# Designing a minibinder for a bleomycin resistance protein

The target is the bleomycin resistance protein from Ponticaulis, or possibly one domain of it.

Target sequence: MATPNLPSNDFDRTEAFYGSLGFETRYRDQGWMILKRGDLIIEFFPMKIDPTESWFSVCFRVDDLDKLRADFAKAPVPEELKPAMRFGNIKTEPHGIRLFYLSDPDGSLIRAIDNTYES

Starting binder: SNDGFNGFPAATVAAIRKLLDDARKAGAKDNAETMRETLDEVIKFYKRETGKELTYDDRLLLKYIIMDIHFSNQ

Backbone model:
Amino acid sequence: MATPNLPSNDFDRTEAFYGSLGFETRYRDQGWMILKRGDLIIEFFPMKIDPTESWFSVCFRVDDLDKLRADFAKAPVPEELKPAMRFGNIKTEPHGIRLFYLSDPDGSLIRAIDNTYES
Amino acid sequence: SNDGFNGFPAATVAAIRKLLDDARKAGAKDNAETMRETLDEVIKFYKRETGKELTYDDRLLLKYIIMDIHFSNQ
């Protein structure tokens, strides 16, 4: 297993955002945080970062993309985080791959990709 | 909104696609450098086409559009 590492300006804010999406905190101290939702594991490190200057990204590869998006769409995301949040519709790329995009408060892009390739 | 990544003129999105496609064909290997260079060029293009300065939110959206197209082109 290999896990992605993403920057966070504020672990409280990161934890609240991903927690609203169903992630649970598996470890946290001042220099490191691990969040888990089923098979999705993300690690965070503190970094002062301007979201417009960040090129960090991760893939969430899941067996049921429609359920994941439906769950995220009704998630109780903190109101103060919603204006900066980008949350795309499911689209099908020319190769038949289905995905949607989601951004986090620190400018990281999540690419949620359907493992089931027959859209 | 519909896709969360639309909101720029079609010409601006087309410029992003061309720049990223040209970089890929030229063998660009550094993703962050390629995307940053693309952003810098597209900001210049946007200002010429519209006469407007980018807001913080517009710059953030433009960055996400670049990332979307860049990773879709692999």
């Amino acid at each position: 297993m290999a896990t992605p590492n993403l920057p966070s300006n504020d672990f409280d804010r990161t934890e609240a955002f991903y927690g609203s999406l169903g992630f649970e905190t598996r470890y946290r101290d001042q220099g490191w945080m691990i969040l888990k939702r089923g098979d999705l594991i993300i690690e965070f490190f503190p970094m002062k970062i301007d979201p417009t200057e960040s090129w960090f990204s991760v893939c969430f590869r899941v067996d049921d993309l429609d359920k994941l998006r439906a769950d995220f769409a009704k998630a109780p995301v903190p109101e103060e985080l919603k204006p900066a949040m980008r949350f795309g519709n499911i689209k099908t790329e020319p190769h038949g791959i289905r995905l949607f995009y989601l951004s986090d408060p620190d400018g990281s892009l999540i690419r949620a990709i359907d493992n089931t390739y027959e859209s | 909104s519909n896709d969360g990544f639309n909101g720029f003129p079609a010409a601006t999105v087309a410029a992003i696609r061309k720049l990223l496609d040209d970089a890929r064909k030229a063998g660009a290997k550094d993703n962050a450098e390629t995307m940053r260079e693309t952003l810098d060029e597209v900001i210049k293009f946007y200002k010429r086409e519209t006469g407007k300065e980018l807001t913080y939110d517009d710059r953030l959206l433009l960055k996400y559009i670049i990332m979307d197209i860049h990773f879709s082109n692999q």

Every structure and effect on binding described here is computed by a prediction model, and none is measured in a lab.

Round 1. The first mutation is L60->Y, in the binder's third helix. The model cannot reliably place the starting design on the target, so L60 has no contacts to report. After this mutation, the predicted affinity is lower. The variant's placement is also uncertain, leaving the drop unexplained. The starting design remains the current lead.

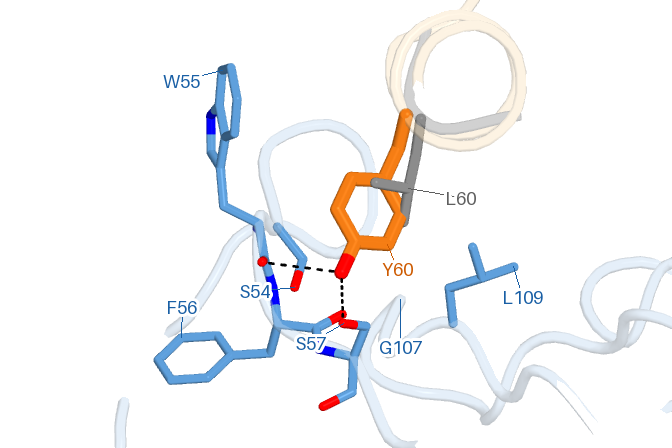
L60->Y near target W55, F56 and L109, with the old binder laid onto the new pose, the old side chain gray, the new one orange and target residues blue. These views use one predicted model apiece and draw its polar contacts as dashes; a bond that most other predictions lack is treated as absent in the text.

Round 2. M35->I/R59->P/L61->V changes one residue in helix 2 and two in helix 3, all without dependable contacts. The model flags a loss of affinity, and the binder still has no settled position. Proline tends to disrupt helices, and beta-branched isoleucine and valine favor them less than the residues they replace, so the fold may suffer.

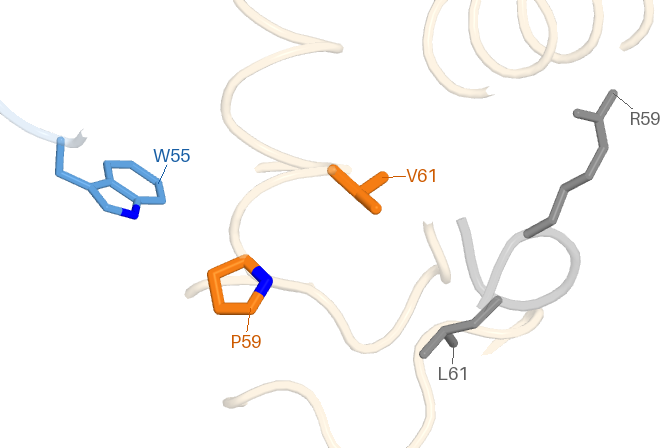
R59->P/L61->V near target W55, with the old binder laid onto the new pose.

Round 3. R36->M/Y56->W/M67->F puts greasier or bulkier side chains on helices 2 and 3, again where no partners can be assigned. The model expects binding to fall. No trustworthy interface appears, so there are no contacts to explain why.

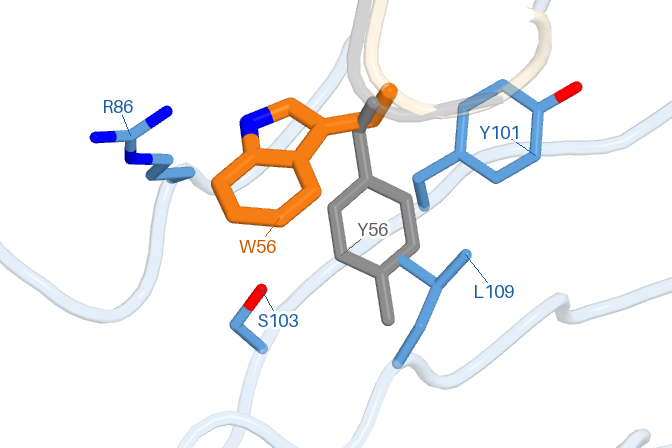
Y56->W near target R86, Y101, S103 and L109, with the old binder laid onto the new pose.

Round 4. M67->L swaps a flexible helix 3 side chain, its partners still unknown, for a branched one of similar size. Afterward, the predicted affinity is lower and the placement stays uncertain. Methionine may adapt to this spot better than leucine or phenylalanine, though that is only a guess.

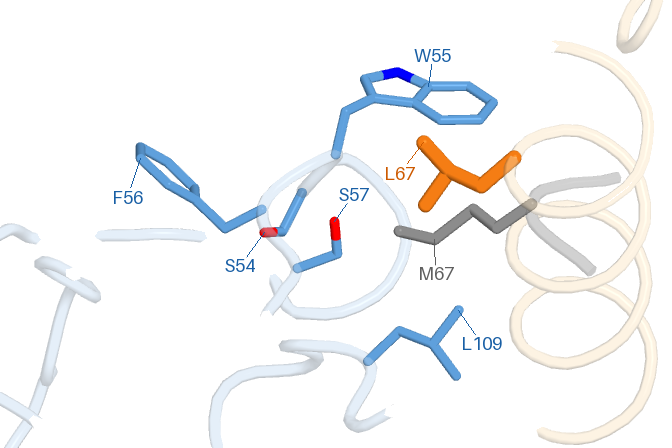
M67->L near target W55, F56 and L109.

Round 5. F71->L trims an aromatic ring near the end of helix 3, where no contact can yet be assigned. The forecast is a gain in affinity. The binder now docks convincingly, with L71 against target R111. Leucine may fit along the arginine's hydrocarbon stem more easily than phenylalanine does. This variant becomes the current lead.

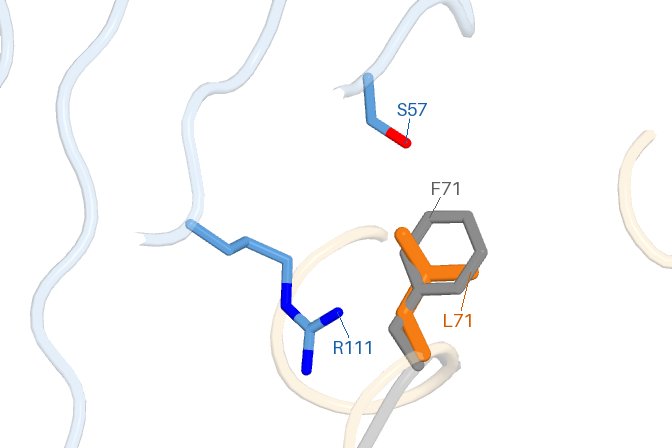
F71->L beside target S57 and R111.

Round 6. F5->D/Y64->V replaces two aromatics. In the current lead, F5 reaches from a loop to target Y101, while Y64 lies against target R86, S103, G107 and L109. The model expects binding to fall, and it can no longer place the binder. Lost ring surface is a plausible cause, but either mutation could be responsible.

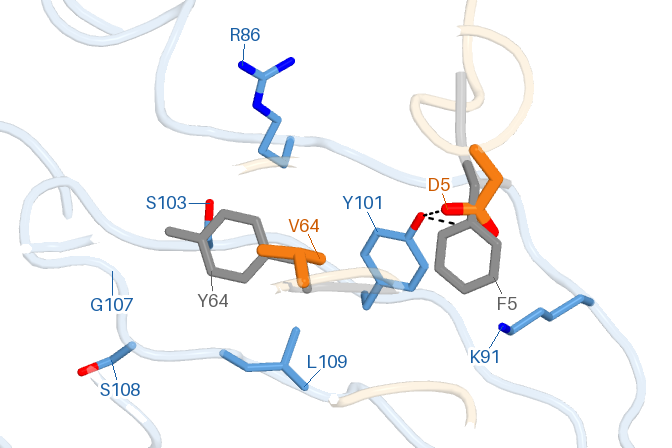
F5->D/Y64->V with target R86, Y101, S103 and L109.

Round 7. L60->E/N73->S changes a leucine resting on target P51 and T52, and a tail residue with no lasting contact. After the pair, the predicted affinity is much lower, and the docking becomes unreliable. Glutamate is the likelier culprit, since it brings a charge to a nonpolar contact near the target's acidic D50 and E53.

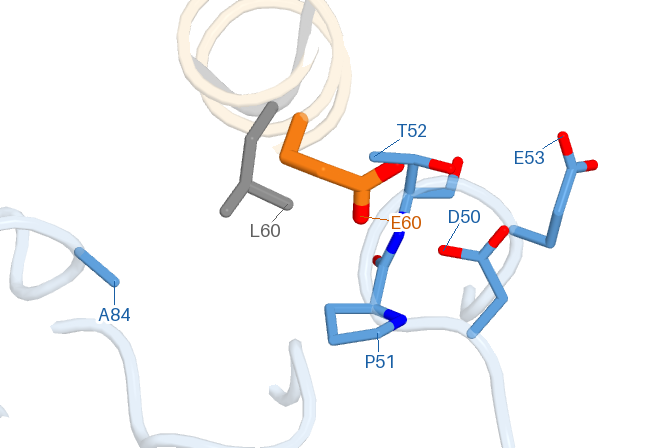
L60->E near target D50, P51, T52 and E53, with the variant laid onto the earlier pose.

Round 8. G4->Y/L71->I alters a loop glycine that grazes target G88, N89 and Y101, plus the leucine against target R111. The model flags an affinity loss and finds no clear binding mode. Tyrosine may crowd the loop, or isoleucine's branch may sit poorly in the helix.

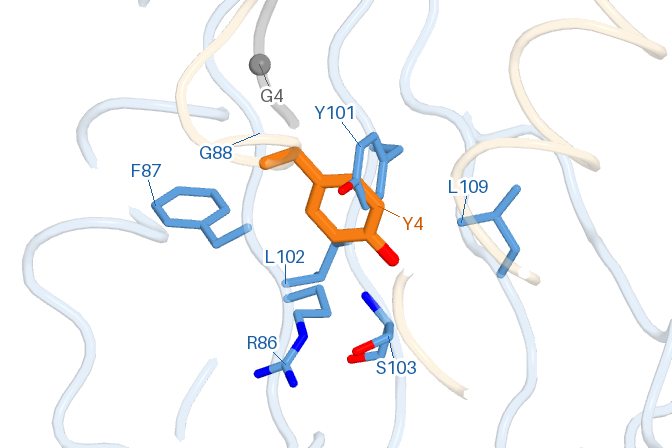
G4->Y near target F87, G88 and Y101, with the variant laid onto the earlier pose.

Round 9. L71->S makes the side chain touching target R111 small and polar. The model expects binding to fall sharply, and the binder loses its defined position. Because this mutation comes alone, it shows that position 71 matters to the prediction. Serine is probably too short to cover the arginine's stem.

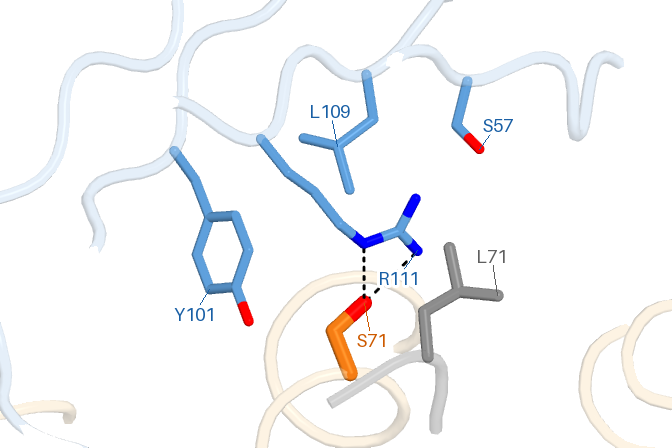
L71->S near target S57, L109 and R111.

Round 10. L39->D/K63->G/L71->E changes three interface residues. L39 leans on target W55, and L71 on target R111. K63 hydrogen bonds to the target backbone at P51, S54 and G107 while lying along T52, S54 and W55. After these mutations, the predicted affinity is far lower, with no credible docking. Glycine erases the lysine's whole network and two nonpolar contacts turn acidic, so there are several likely causes.

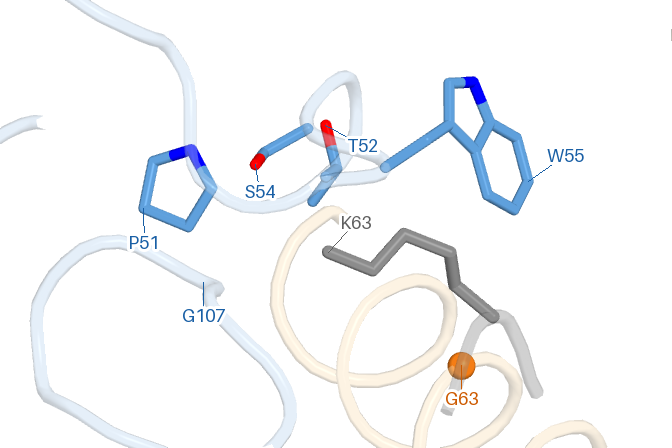
K63->G near target P51, S54, W55 and G107, with the variant laid onto the earlier pose.

Round 11. A32->L/D68->E lengthens two side chains. A32, in a loop, has no regular partner. D68 forms a salt bridge with target K91 and touches target Y101, but sits near the like charge of target E93. The forecast is an affinity gain. L32 reaches target W55, while E68 keeps Y101, pairs with target R86 instead and escapes the repulsion. Either could help.

Elsewhere, binder Y64 and S72 gain hydrogen bonds to target S103 and E93, respectively, and binder I66 meets target W55. Binder F5 lets go of target Y101, and binder D57 and L61 of target R86. Both mutations join the current lead.

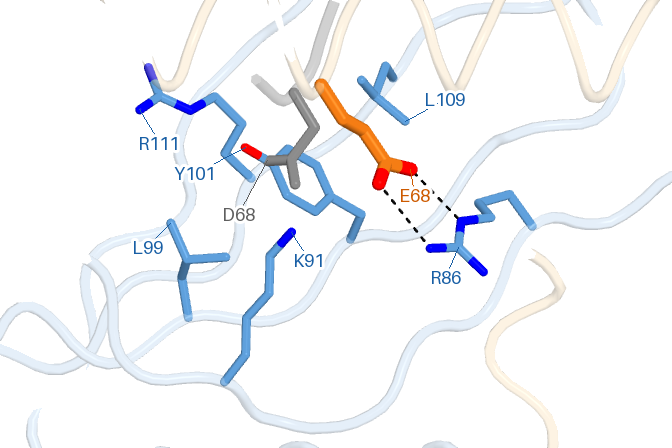
D68->E among target R86, K91 and Y101.

Round 12. S1->Q/K63->I/Y64->G changes the free first residue, the lysine bonded to the target backbone, and the tyrosine that covers target R86, G107 and L109 and bonds to S103. The model expects binding to fall steeply and cannot settle on a complex. Isoleucine has no amine to donate hydrogen bonds and glycine has no ring, so two neighboring anchors probably go at once.

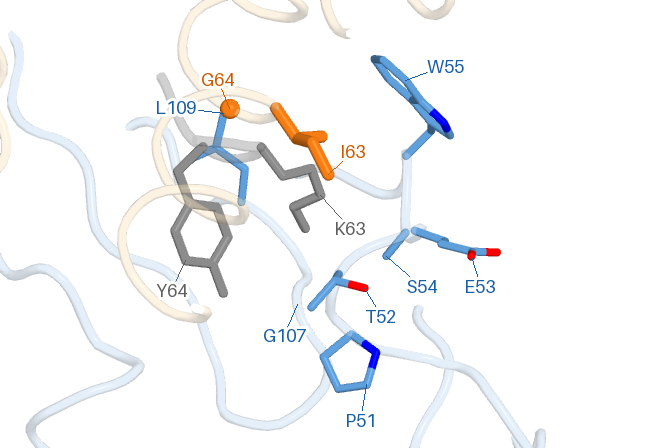
K63->I/Y64->G near target P51, S54, W55, G107 and L109.

Round 13. Y56->N/Y64->W replaces the tyrosine against target T52 and the one bonded to target S103. After this pair, the predicted affinity is much lower, and the placement is again doubtful. Tryptophan is larger and lacks the hydroxyl, so position 64 may need tyrosine's particular shape, although shrinking position 56 could also explain the loss.

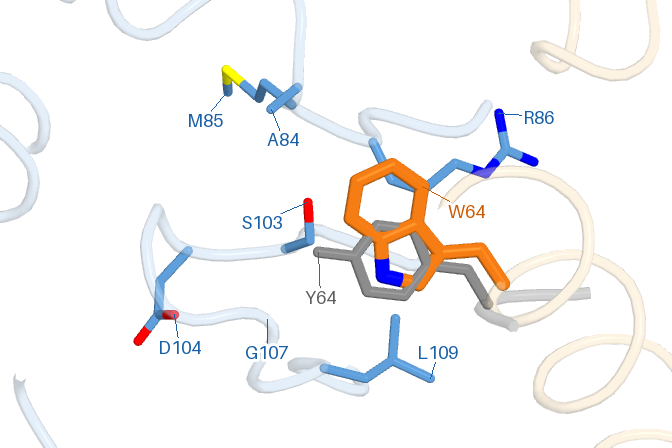
Y64->W near target R86, S103, G107 and L109.

Round 14. N6->A changes a loop residue with no consistent target contact. The model flags little or no change in affinity. Alanine finds no partner either, which probably explains the tolerance, though the hydrogen bond from binder Y64 to target S103 drops out. The current lead keeps N6.

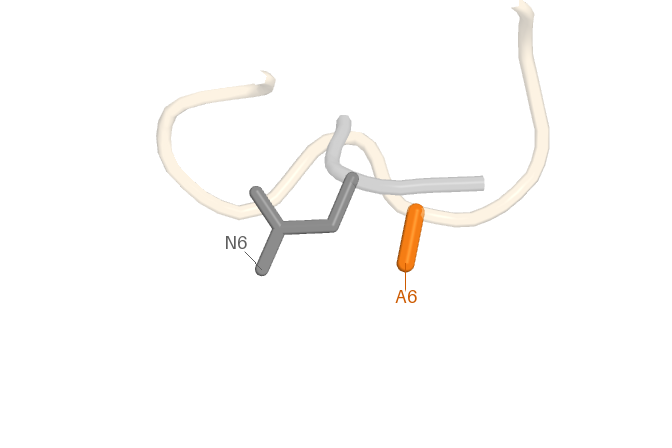
N6->A, with no target residue close enough to draw.

Round 15. F5->L/L39->K/L71->Y changes residues that respectively brush target R86, lean on target W55 and rest against target R111. The model expects binding to rise. L5 still only skims R86. K39 keeps W55 and adds a salt bridge to target E53 and a hydrogen bond to the target's T52 backbone. Y71 keeps R111 and both touches and hydrogen bonds to target S57, while binder S72 loses its bond to target E93.

Both K39 and Y71 plausibly help by adding a polar link while preserving packing. Since phenylalanine did worse than leucine at 71, the hydroxyl may matter more than the ring, though no mutation is isolated here. All three enter the current lead.

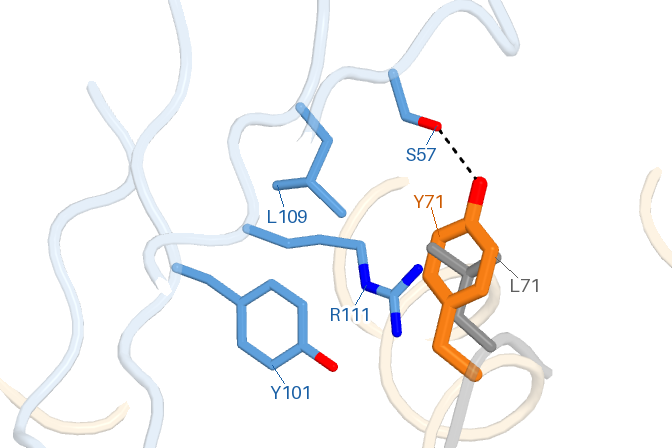
L71->Y beside target S57 and R111.

Round 16. T12->D/R36->Q/K44->A alters two helical residues with no persistent target contact, along with R36, which just grazes target W55. After these mutations, the predicted affinity is higher. Q36 lies against W55 and hydrogen bonds to it, while D12 and A44 stay unengaged. The binder also shifts: its G4 bonds through the backbone to target K82, its L5 makes a backbone-to-backbone bond with target A73 and touches V77, and its L32 leaves target W55. The gain may come from this repositioning as much as from any one side chain. This is the new current lead.

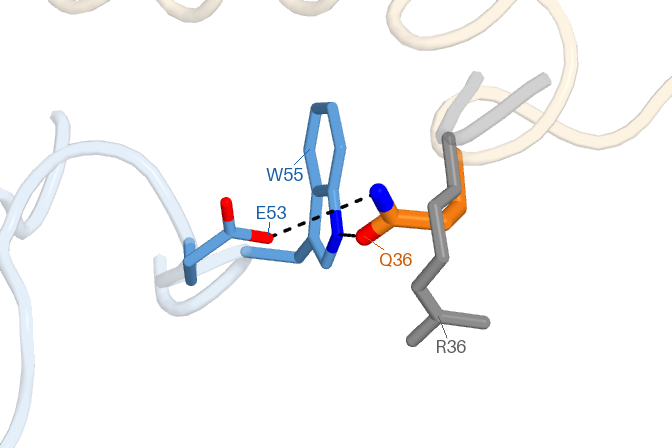
R36->Q beside target E53 and W55.

Round 17. Y56->S/R59->Q/K63->G changes three helix 3 residues that all touch target T52, including the lysine bonded to the target backbone. The forecast is a large affinity loss, with no dependable placement. Shortening all three probably strips the grip on this part of the target. Every variant lacking K63 has fared much worse, though always with other mutations present.

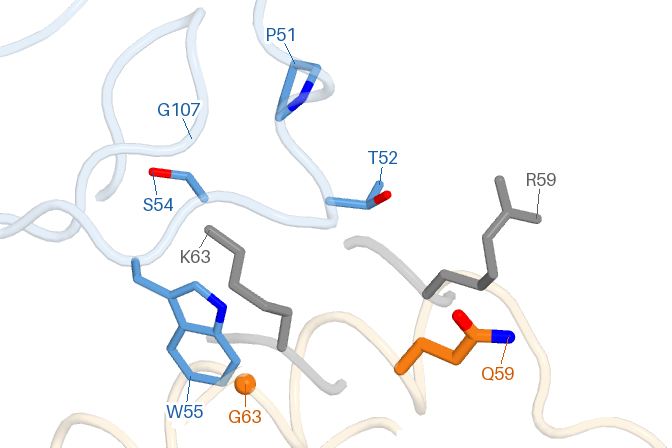
R59->Q/K63->G near target P51, T52, S54 and W55.

Round 18. G7->W/Y71->D/S72->K replaces a glycine lightly touching target M85 and F87, the tyrosine engaging target S57 and R111, and a serine skimming target E93 and P94. The model expects binding to fall a long way.

Yet the new contacts look attractive. W7 nestles among target V77, K82, M85, F87 and L102, and D71 makes a salt bridge with target R111 and a hydrogen bond to Y101. K72 only brushes target E93, while binder F8 and L60 pick up target R86 and A84. However, the link to target S57 is gone, as are the contacts binder G4 and L5 gained in round 16. Tryptophan may displace the loop, and aspartate may be too short to replace tyrosine.

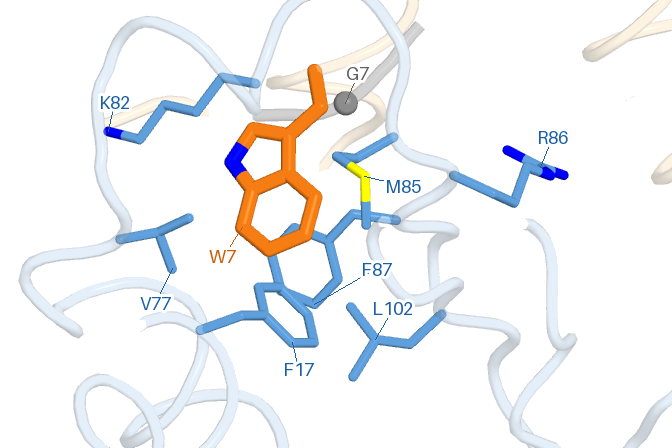
G7->W among target V77, K82, M85, F87 and L102.

Round 19. Q36->S shortens the residue that touches and hydrogen bonds to target W55. Afterward, the predicted affinity is about the same. Serine keeps the contact without the bond, binder K39 loses its bond to the target's T52 backbone, and binder L5 adds packing against target A73. The glutamine's hydrogen bond therefore seems dispensable. The current lead keeps Q36.

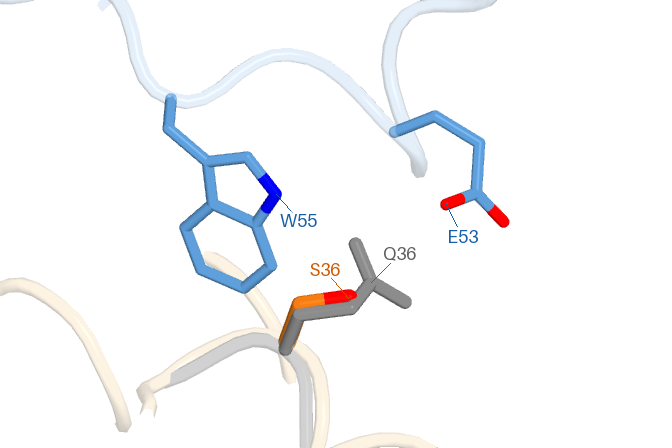
Q36->S beside target E53 and W55.

The best design overall comes from round 16 and carries F5->L/T12->D/A32->L/R36->Q/L39->K/K44->A/D68->E/F71->Y. It is predicted to bind far better than the start, with a confidently modelled interface.

Final binder: SNDGLNGFPAADVAAIRKLLDDARKAGAKDNLETMQETKDEVIAFYKRETGKELTYDDRLLLKYIIMEIHYSNQ

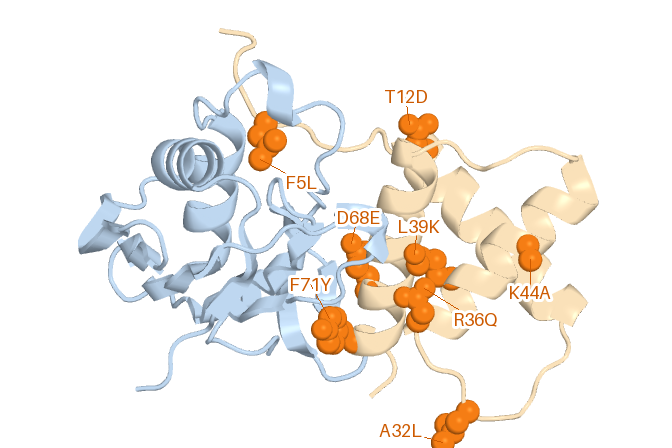
The final complex, with the target pale blue, the binder pale orange and side chains that differ from the start as orange spheres.

So what does this target want? The predictions favor a binder whose third helix carries most of the interface. They favor lysine at 63 to bond to the target backbone, tyrosine at 64 to cover target R86 and L109 and bond to S103, and leucine at 60 against target P51 and T52, flanked by binder Y56 and R59. Glutamate at 68 pairs with target R86. Position 71 does best with leucine or a tyrosine that reaches target S57 and R111.

Around target W55, the predictions favor side chains with nonpolar surface, supplied by binder M35, I66, M67 and the stem of K39, whose charge also meets target E53. Position 36 accepts glutamine or serine. The binder's N-terminal loop adds backbone hydrogen bonds, with L5 and F8 against the target's nonpolar patch around M85.

The predictions argue against serine at 71 and, less directly because the mutations came in groups, against acids at 39, 60 or 71, replacing K63 or Y64, and bulky residues at glycines 4 and 7. They also suggest caution with new contacts, since even a salt bridge and a well-surrounded tryptophan can accompany a loss when established ones give way.